# Reading a nanobody interface on a Yippee-like protein

The target, a Yippee-like protein from Pentapetalae, possibly a single domain of it: MASGDYPLYSCRNCRNPLAFYSDLISTSFKAKSGQAYMFSHVINVVLGKKEDRHMITGLYTIADIYCSNCGEELGWKYVMSYDIKQRYKEGNFIVEKLKILEEN

The starting binder, a nanobody (VHH) of 118 residues: EVQLVESGGGLVQAGGSLRLSCAASGSIRMIGASRWYRQAPGKQRELVASIMRDGRTKYVDSVKGRFTISRDNAENTLYLQMNSLKPEDTAVYYCWDLVAGPGRYAYWGQGTQVTVSS

Folding the sequences together gives this model.
């Protein structure tokens, strides 16, 4: 039984558990679909191939992340930032808000 | 060097059937989430059918009742049975899979052409 980690965030498509509130760093990120959340840790995801991607704040190496149960594309992991000002993002996960549900 | 390879496409008359297969090369297993997508000329790639790790399936509305996604774990093969085919089903069909193995990655197949003549 999870105790101190509610609310839980789950995949909207299949309800697979993905992240805990205690790992939420920021709700102020954006993806093409709209608002996105940054987490320090996620569970039950599979990473895609690493690739370089230009974003508004610069160039990054990222890996897209997918729900391990249903394959829904959820967001990405920041693998490396080429701008020293953005290195705090490395190792963190972006999850699109519209891809997840808050479980209480 | 992992590849997903589709087969079973071709030309078929409207109302006919085709069975698509997708196999993974090498030692990797298709035991996670699997999906079929299609892309018609001039259109964006669209999800057609999915089978989840927990066994649930979902379909786009335009194919419900006509297409069936399935997976044979013994043969490590994903299938799409396509019945009652319509000219609108003409597209390149791609398999996609979250394969098990070191580094667990999402993979795309190369595509197989399905052409449905009226």
């Amino acid at each position: 039984m999870a105790s101190g980690d509610y609310p839980l965030y789950s995949c909207r498509n299949c309800r697979n558990p993905l992240a805990f509130y205690s790992d939420l760093i920021s709700t102020s990120f954006k993806a093409k679909s709209g608002q996105a959340y940054m987490f320090s840790h996620v569970i039950n995801v599979v990473l895609g191939k690493k690739e370089d991607r230009h974003m508004i704040t610069g160039l990054y190496t990222i890996a897209d992340i997918y729900c391990s149960n249903c394959g829904e594309e959820l967001g990405w992991k920041y693998v490396m930032s080429y701008d020293i000002k953005q290195r705090y993002k490395e190792g963190n996960f972006i999850v699109e808000k519209l891809k997840i549900l808050e479980e209480n | 060097e992992v590849q997903l390879v589709e087969s079973g496409g071709g030309l078929v008359q409207a109302g006919g059937s085709l069975r698509l297969s997708c196999a993974a090369s090498g030692s990797i297993r298709m035991i996670g989430a699997s999906r079929w997508y299609r892309q018609a000329p001039g259109k964006q790639r669209e999800l057609v059918a999915s089978i989840m790790r927990d066994g649930r399936t979902k379909y786009v509305d335009s194919v419900k009742g006509r297409f069936t996604i399935s997976r044979d774990n013994a043969e490590n093969t994903l299938y799409l049975q396509m019945n009652s085919l319509k000219p609108e089903d003409t597209a390149v069909y791609y398999c996609w899979d979250l394969v098990a193995g070191p580094g667990r990655y999402a993979y795309w197949g190369q595509g197989t052409q399905v052409t449905v003549s009226s």

The site combines strand residues of the target, including Val46 and Tyr66, with loops around Asn13 and from Ser68 to Glu72. At the start, the binder's CDR1 and CDR2 meet these loops, while CDR3 lies against the strands. Residues are numbered sequentially along each chain, without an antibody numbering scheme.

Every structure and outcome here is a computer model's prediction, and none is a laboratory measurement. Each candidate is made from the current lead, the best design so far, and compared with it.

## CDR2 and the target's asparagines

When R53L, K58D, W96Q and G103A are applied together, predicted binding weakens sharply. In the starting design, binder Arg53 hydrogen-bonds through its backbone to target Asn69, Lys58 hydrogen-bonds to target Asn13, and Trp96 rests on target Tyr66 and Gly71. Gly103 has no consistent contact. The candidate cannot be placed reliably, and the blame cannot be divided among its mutations.

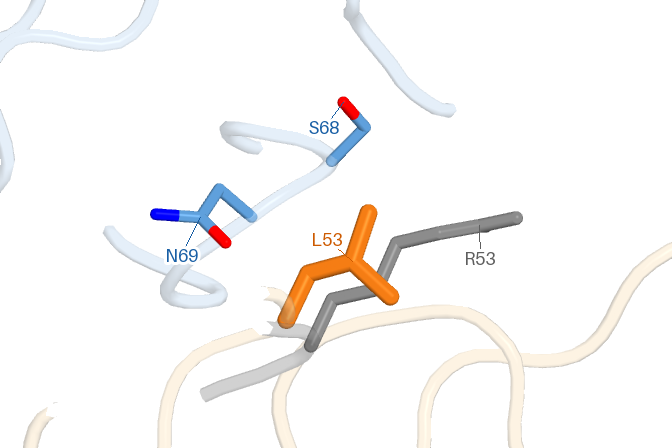
R53L near target Ser68 and Asn69, with the old side chain in gray, the new one in orange and target residues in blue. Each close-up shows one of several predicted models, with close polar atoms joined by dashes; the description keeps to bonds found in a majority of the models.

With R53L alone, the binder is predicted to underperform the current lead, and its position is again uncertain. Leucine has the same backbone groups as arginine, so it could in principle keep the hydrogen bonds to target Asn69. The side chain evidently matters too, perhaps because arginine lies along Asn69 while keeping a charged tip in water.

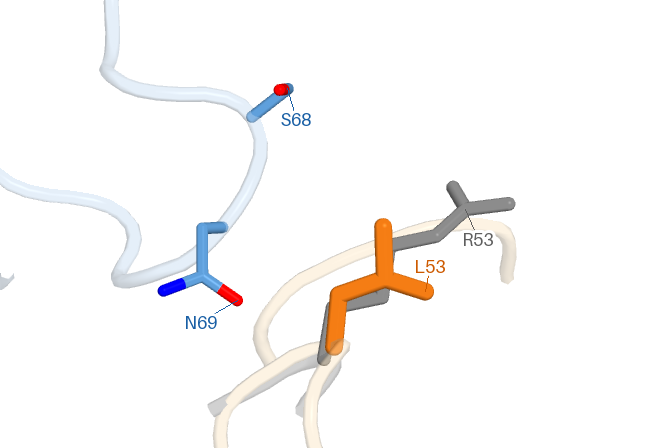
R53L beside target Ser68 and Asn69.

K58L is a probable large impairment. Binder Lys58 hydrogen-bonds to both the backbone and the side chain of target Asn13, whereas the leucine variant has no dependable binding orientation. A hydrocarbon side chain cannot donate these bonds, which likely explains the loss. The starting design remains the lead.

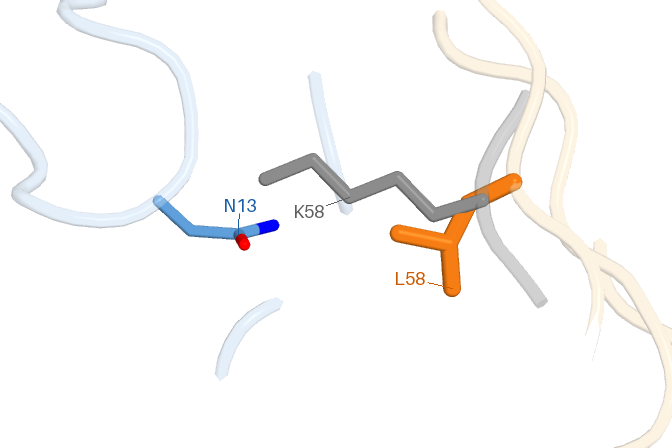
K58L beside target Asn13.

## The strand surface and the neighboring loop

When L98I is applied, binding should strengthen greatly. Binder Leu98 sits against target Val46, Tyr66 and Gly71, while isoleucine keeps Val46 and exchanges the others for Ser68. The two side chains are equal in size, but isoleucine branches closer to the backbone.

The effects spread. Binder Arg35 gains a hydrogen bond to the backbone of target Gly71, framework Arg45 forms a salt bridge with target Glu73, and Tyr105 settles on target Leu47. Meanwhile, binder Met52 and Arg56 stop packing against target Cys14, and Arg53 gives up a hydrogen bond to Asn69. The new shape may let the whole nanobody seat itself differently. L98I is carried forward in the new lead.

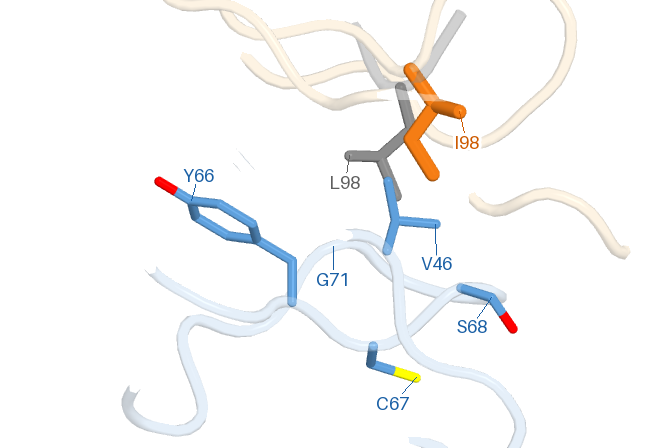
L98I among target Val46, Tyr66, Cys67, Ser68 and Gly71.

Carrying R53V, D54S, R56L and I98V, the binder is expected to fall far below the current lead. In the lead, binder Arg53 and Asp54 hold target Asn69, Arg56 bonds to the backbone of target Cys14, and Ile98 covers target Val46 and Ser68. The candidate removes several charges and shortens the side chain at 98, and no reliable complex emerges. Any of these changes could contribute.

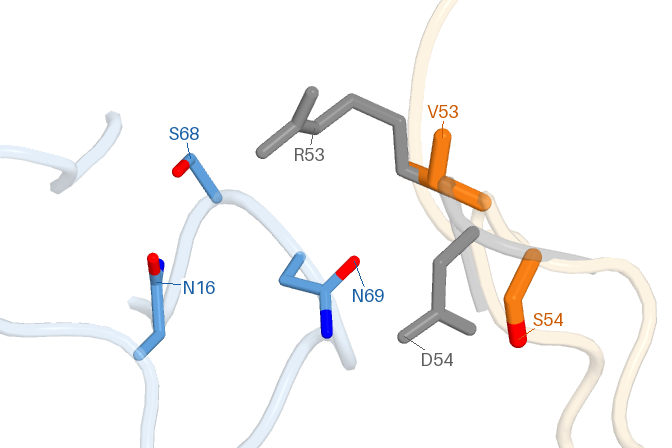
R53V and D54S with target Asn16, Ser68 and Asn69.

D54L is a likely severe setback. Binder Asp54 hydrogen-bonds to target Asn69 through both backbone and side chain, and the leucine variant cannot be positioned with confidence. Leucine has a similar branching pattern but no oxygen atoms to accept a bond, suggesting that shape alone is not enough here.

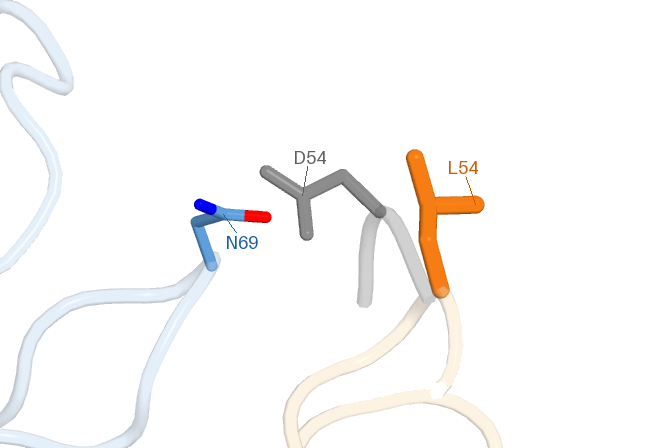
D54L beside target Asn69.

When R56N is applied, contact with the target should weaken. Binder Arg56 reaches the backbone of target Cys14 with a hydrogen bond, while asparagine makes no lasting contact. Asparagine can also donate hydrogen bonds, but is probably too short to span this gap.

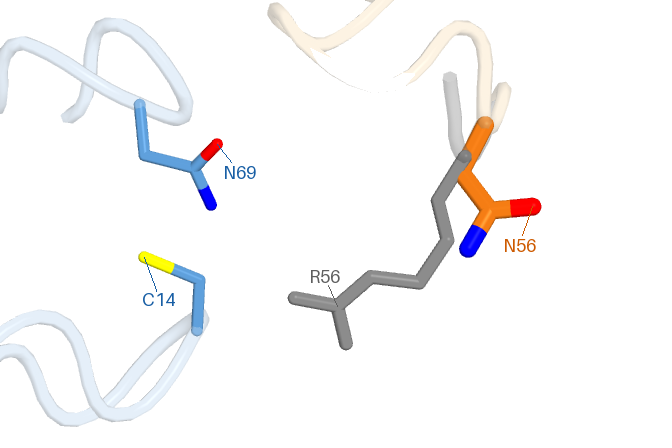
R56N near target Cys14 and Asn69.

With R35T, D54W, I98V and Y105W, the binder is predicted to perform far worse than the current lead. Binder Arg35 normally bonds to the backbone of target Cys70 and Gly71 and pairs with Glu72, and threonine lacks its reach and charge. The other mutations alter the binder's partners for target Asn69, Val46 and Leu47. With no trustworthy arrangement to inspect, their separate effects remain unknown.

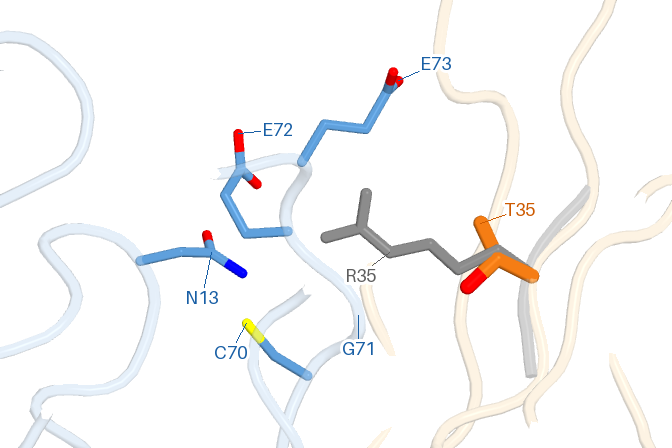
R35T, laid onto the earlier design's pose, with target Asn13, Cys70, Gly71, Glu72 and Glu73.

D54V is another probable large impairment, and leaves the binder's placement unresolved. Valine is smaller than leucine, yet fares poorly too. Excess bulk is therefore a less convincing explanation than the loss of aspartate's side-chain hydrogen bond to target Asn69.

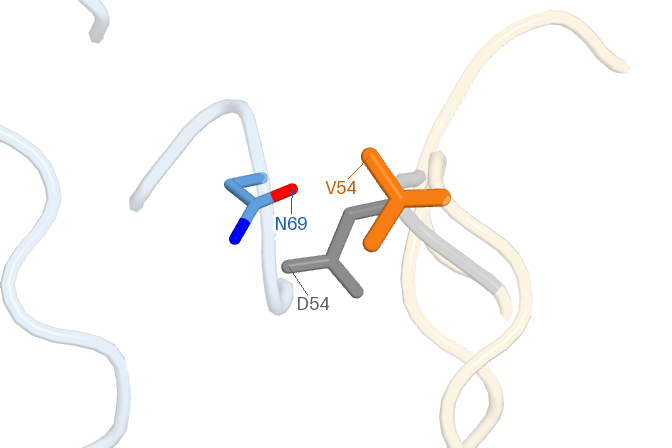
D54V beside target Asn69.

When I98K is applied, predicted binding drops steeply. Binder Ile98 fits against target Val46 and Ser68, but the lysine variant finds no convincing fit. Placing a flexible, charged side chain against valine probably costs hydration without supplying a compensating partner. The lead still differs from the start only by L98I.

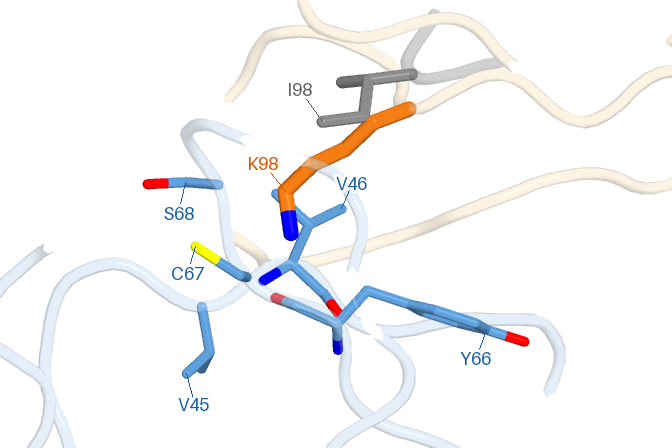
I98K, laid onto the earlier design's pose, with target Val45, Val46, Tyr66, Cys67 and Ser68.

## CDR1 and its surroundings

With I28V, the binder is predicted to outperform the current lead. Neither isoleucine nor valine at binder position 28 touches the target consistently, so contacts do not explain the gain. An effect on the shape of CDR1 is one possibility. I28V joins L98I in the lead.

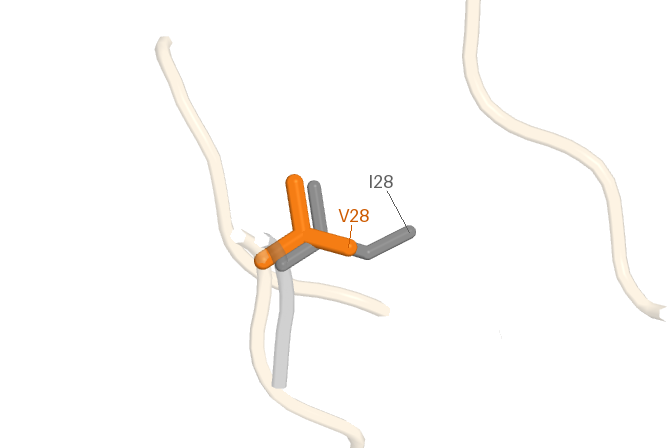
I28V, with no target residue close enough to be drawn.

R35Y, W96S, I98A and Y105V together are a probable major loss. Tyrosine cannot reproduce the salt bridge from binder Arg35 to target Glu72. The other mutations shrink binder side chains that cover target Tyr66, Val46 and Leu47. The model cannot settle on a complex, and the polar and packing changes cannot be weighed separately.

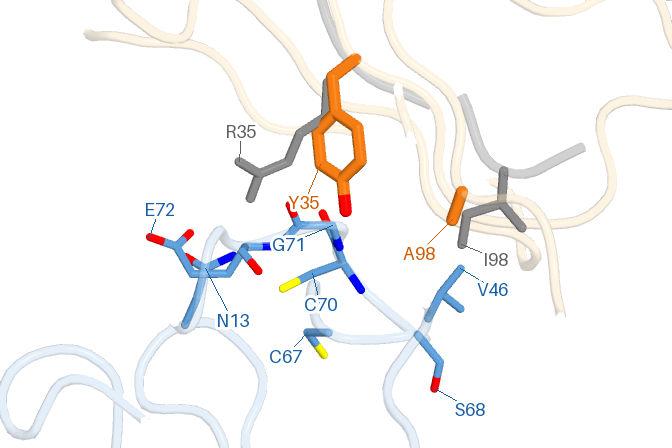
R35Y and I98A, laid onto the earlier design's pose, with target Asn13, Val46, Cys67, Ser68, Cys70, Gly71 and Glu72.

When M30S is applied, binding should weaken. Binder position 30 has no persistent target contact before or after, so the interface offers no direct explanation. Methionine may help support the binder's own loop.

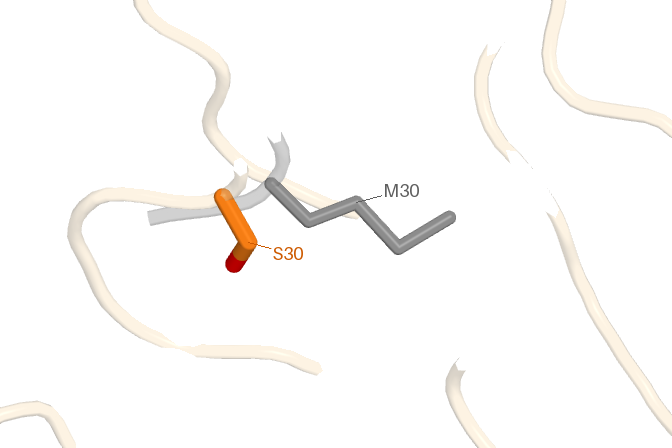
M30S, with no target residue close enough to be drawn.

With R35Q alone, the binder is expected to trail the current lead by a wide margin. Binder Arg35 bonds to the backbone of target Cys70, lies against Gly71 and forms a salt bridge with Glu72. The glutamine variant has no well-defined placement. Glutamine is polar but shorter and neutral, so this isolated change suggests that reach, positive charge or both are needed.

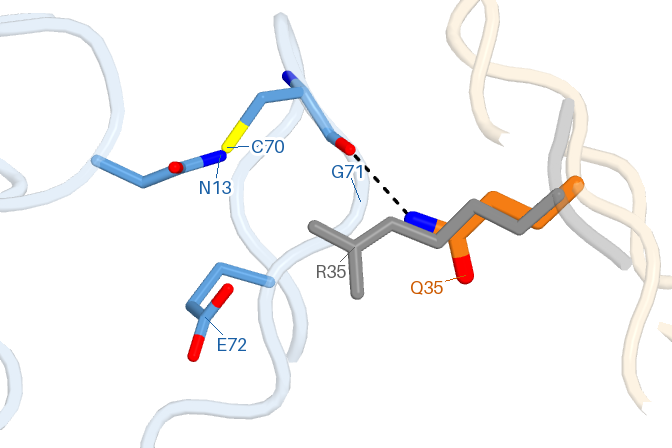
R35Q with target Asn13, Cys70, Gly71 and Glu72.

## Across CDR2 and CDR3

M52S, T57I, G101S and R104E together are a probable improvement. Binder Ser52 packs against target Asn69 and Cys70, as methionine does. Positions 57 and 101 make no regular target contact in either form. Arg104 only grazes target Val46 and Ser68, and Glu104 just brushes Val46.

Nearby, binder Arg53 gains a hydrogen bond to the backbone of target Ser68. A smaller residue at 52 might let CDR2 settle closer, but no candidate isolates that effect. All four mutations pass into the lead.

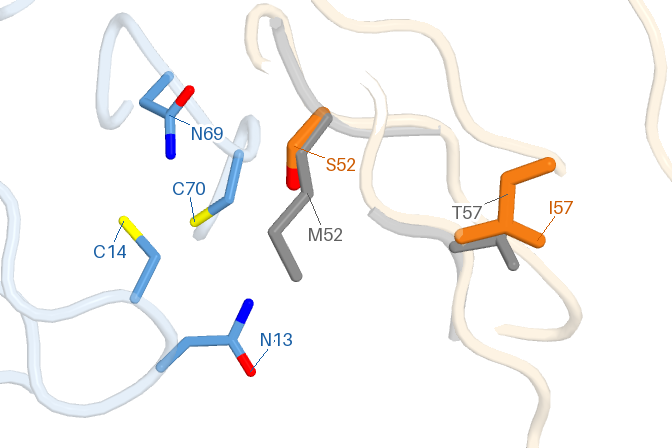
M52S and T57I with target Asn13, Cys14, Asn69 and Cys70.

When A100R is applied, predicted binding stays about the same. Neither side chain at binder position 100 engages the target steadily, so the added charge probably remains in water. The lead keeps alanine.

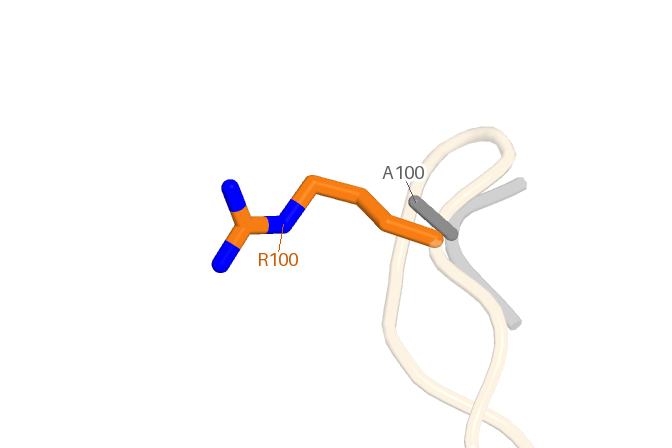
A100R, with no target residue close enough to be drawn.

With R35T, S52D, R53M and D54E, the binder is predicted to fall well short of the current lead. These binder positions all contact the target loop from Ser68 to Glu72, and the candidate's orientation is uncertain. Removing two arginines and adding an acid may be unfavorable near target Glu72. Glutamate at 54 keeps the charge but changes the reach, and its own effect cannot be separated from the rest.

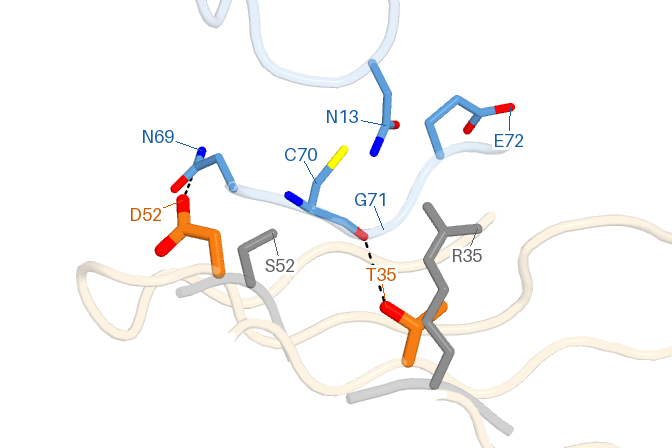
R35T and S52D with target Asn13, Asn69, Cys70, Gly71 and Glu72.

## What the target asks of a binder

The best design carries I28V, M52S, T57I, L98I, G101S and R104E: EVQLVESGGGLVQAGGSLRLSCAASGSVRMIGASRWYRQAPGKQRELVASISRDGRIKYVDSVKGRFTISRDNAENTLYLQMNSLKPEDTAVYYCWDIVASPGEYAYWGQGTQVTVSS

Its interface is modelled with confidence, and it is predicted to bind far better than the starting nanobody.

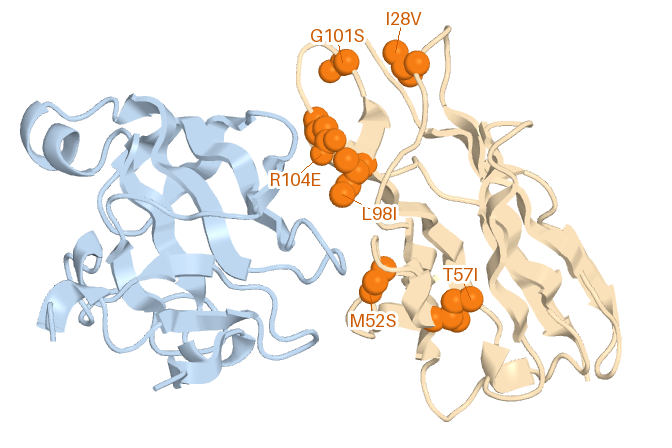
The whole final complex, with the target in pale blue, the binder in pale orange and side chains that differ from the start as orange spheres.

Along the target's loops, the predictions favor precisely placed polar groups. Binder Arg35 supplies a long, positive side chain for target Cys70 and Glu72, Asp54 a short hydrogen-bond acceptor for Asn69, and Lys58 a donor for Asn13. Arginine is preferred to leucine at 53 and to asparagine at 56, although Arg56 has no steady contact in the final model. Small binder residues at 33 and 52 fit against target Cys70.

On the strands, the predictions favor shaped, nonpolar packing. Binder Ile98 meets target Val46, Trp96 and Ala106 cover Tyr66, and Tyr105 rests on Leu47, which also bonds to the backbone of Ala106. The framework contributes too, pairing binder Glu1 with target Lys49, Arg45 with Glu73, and Trp108 with Tyr66, though these binder positions are untested.

The models argue against hydrophobic replacements at binder positions 53, 54 and 58, a shorter neutral residue at 35, and lysine at 98. Away from the interface, they favor valine at 28 and methionine at 30, so residues that do not touch the target also deserve attention.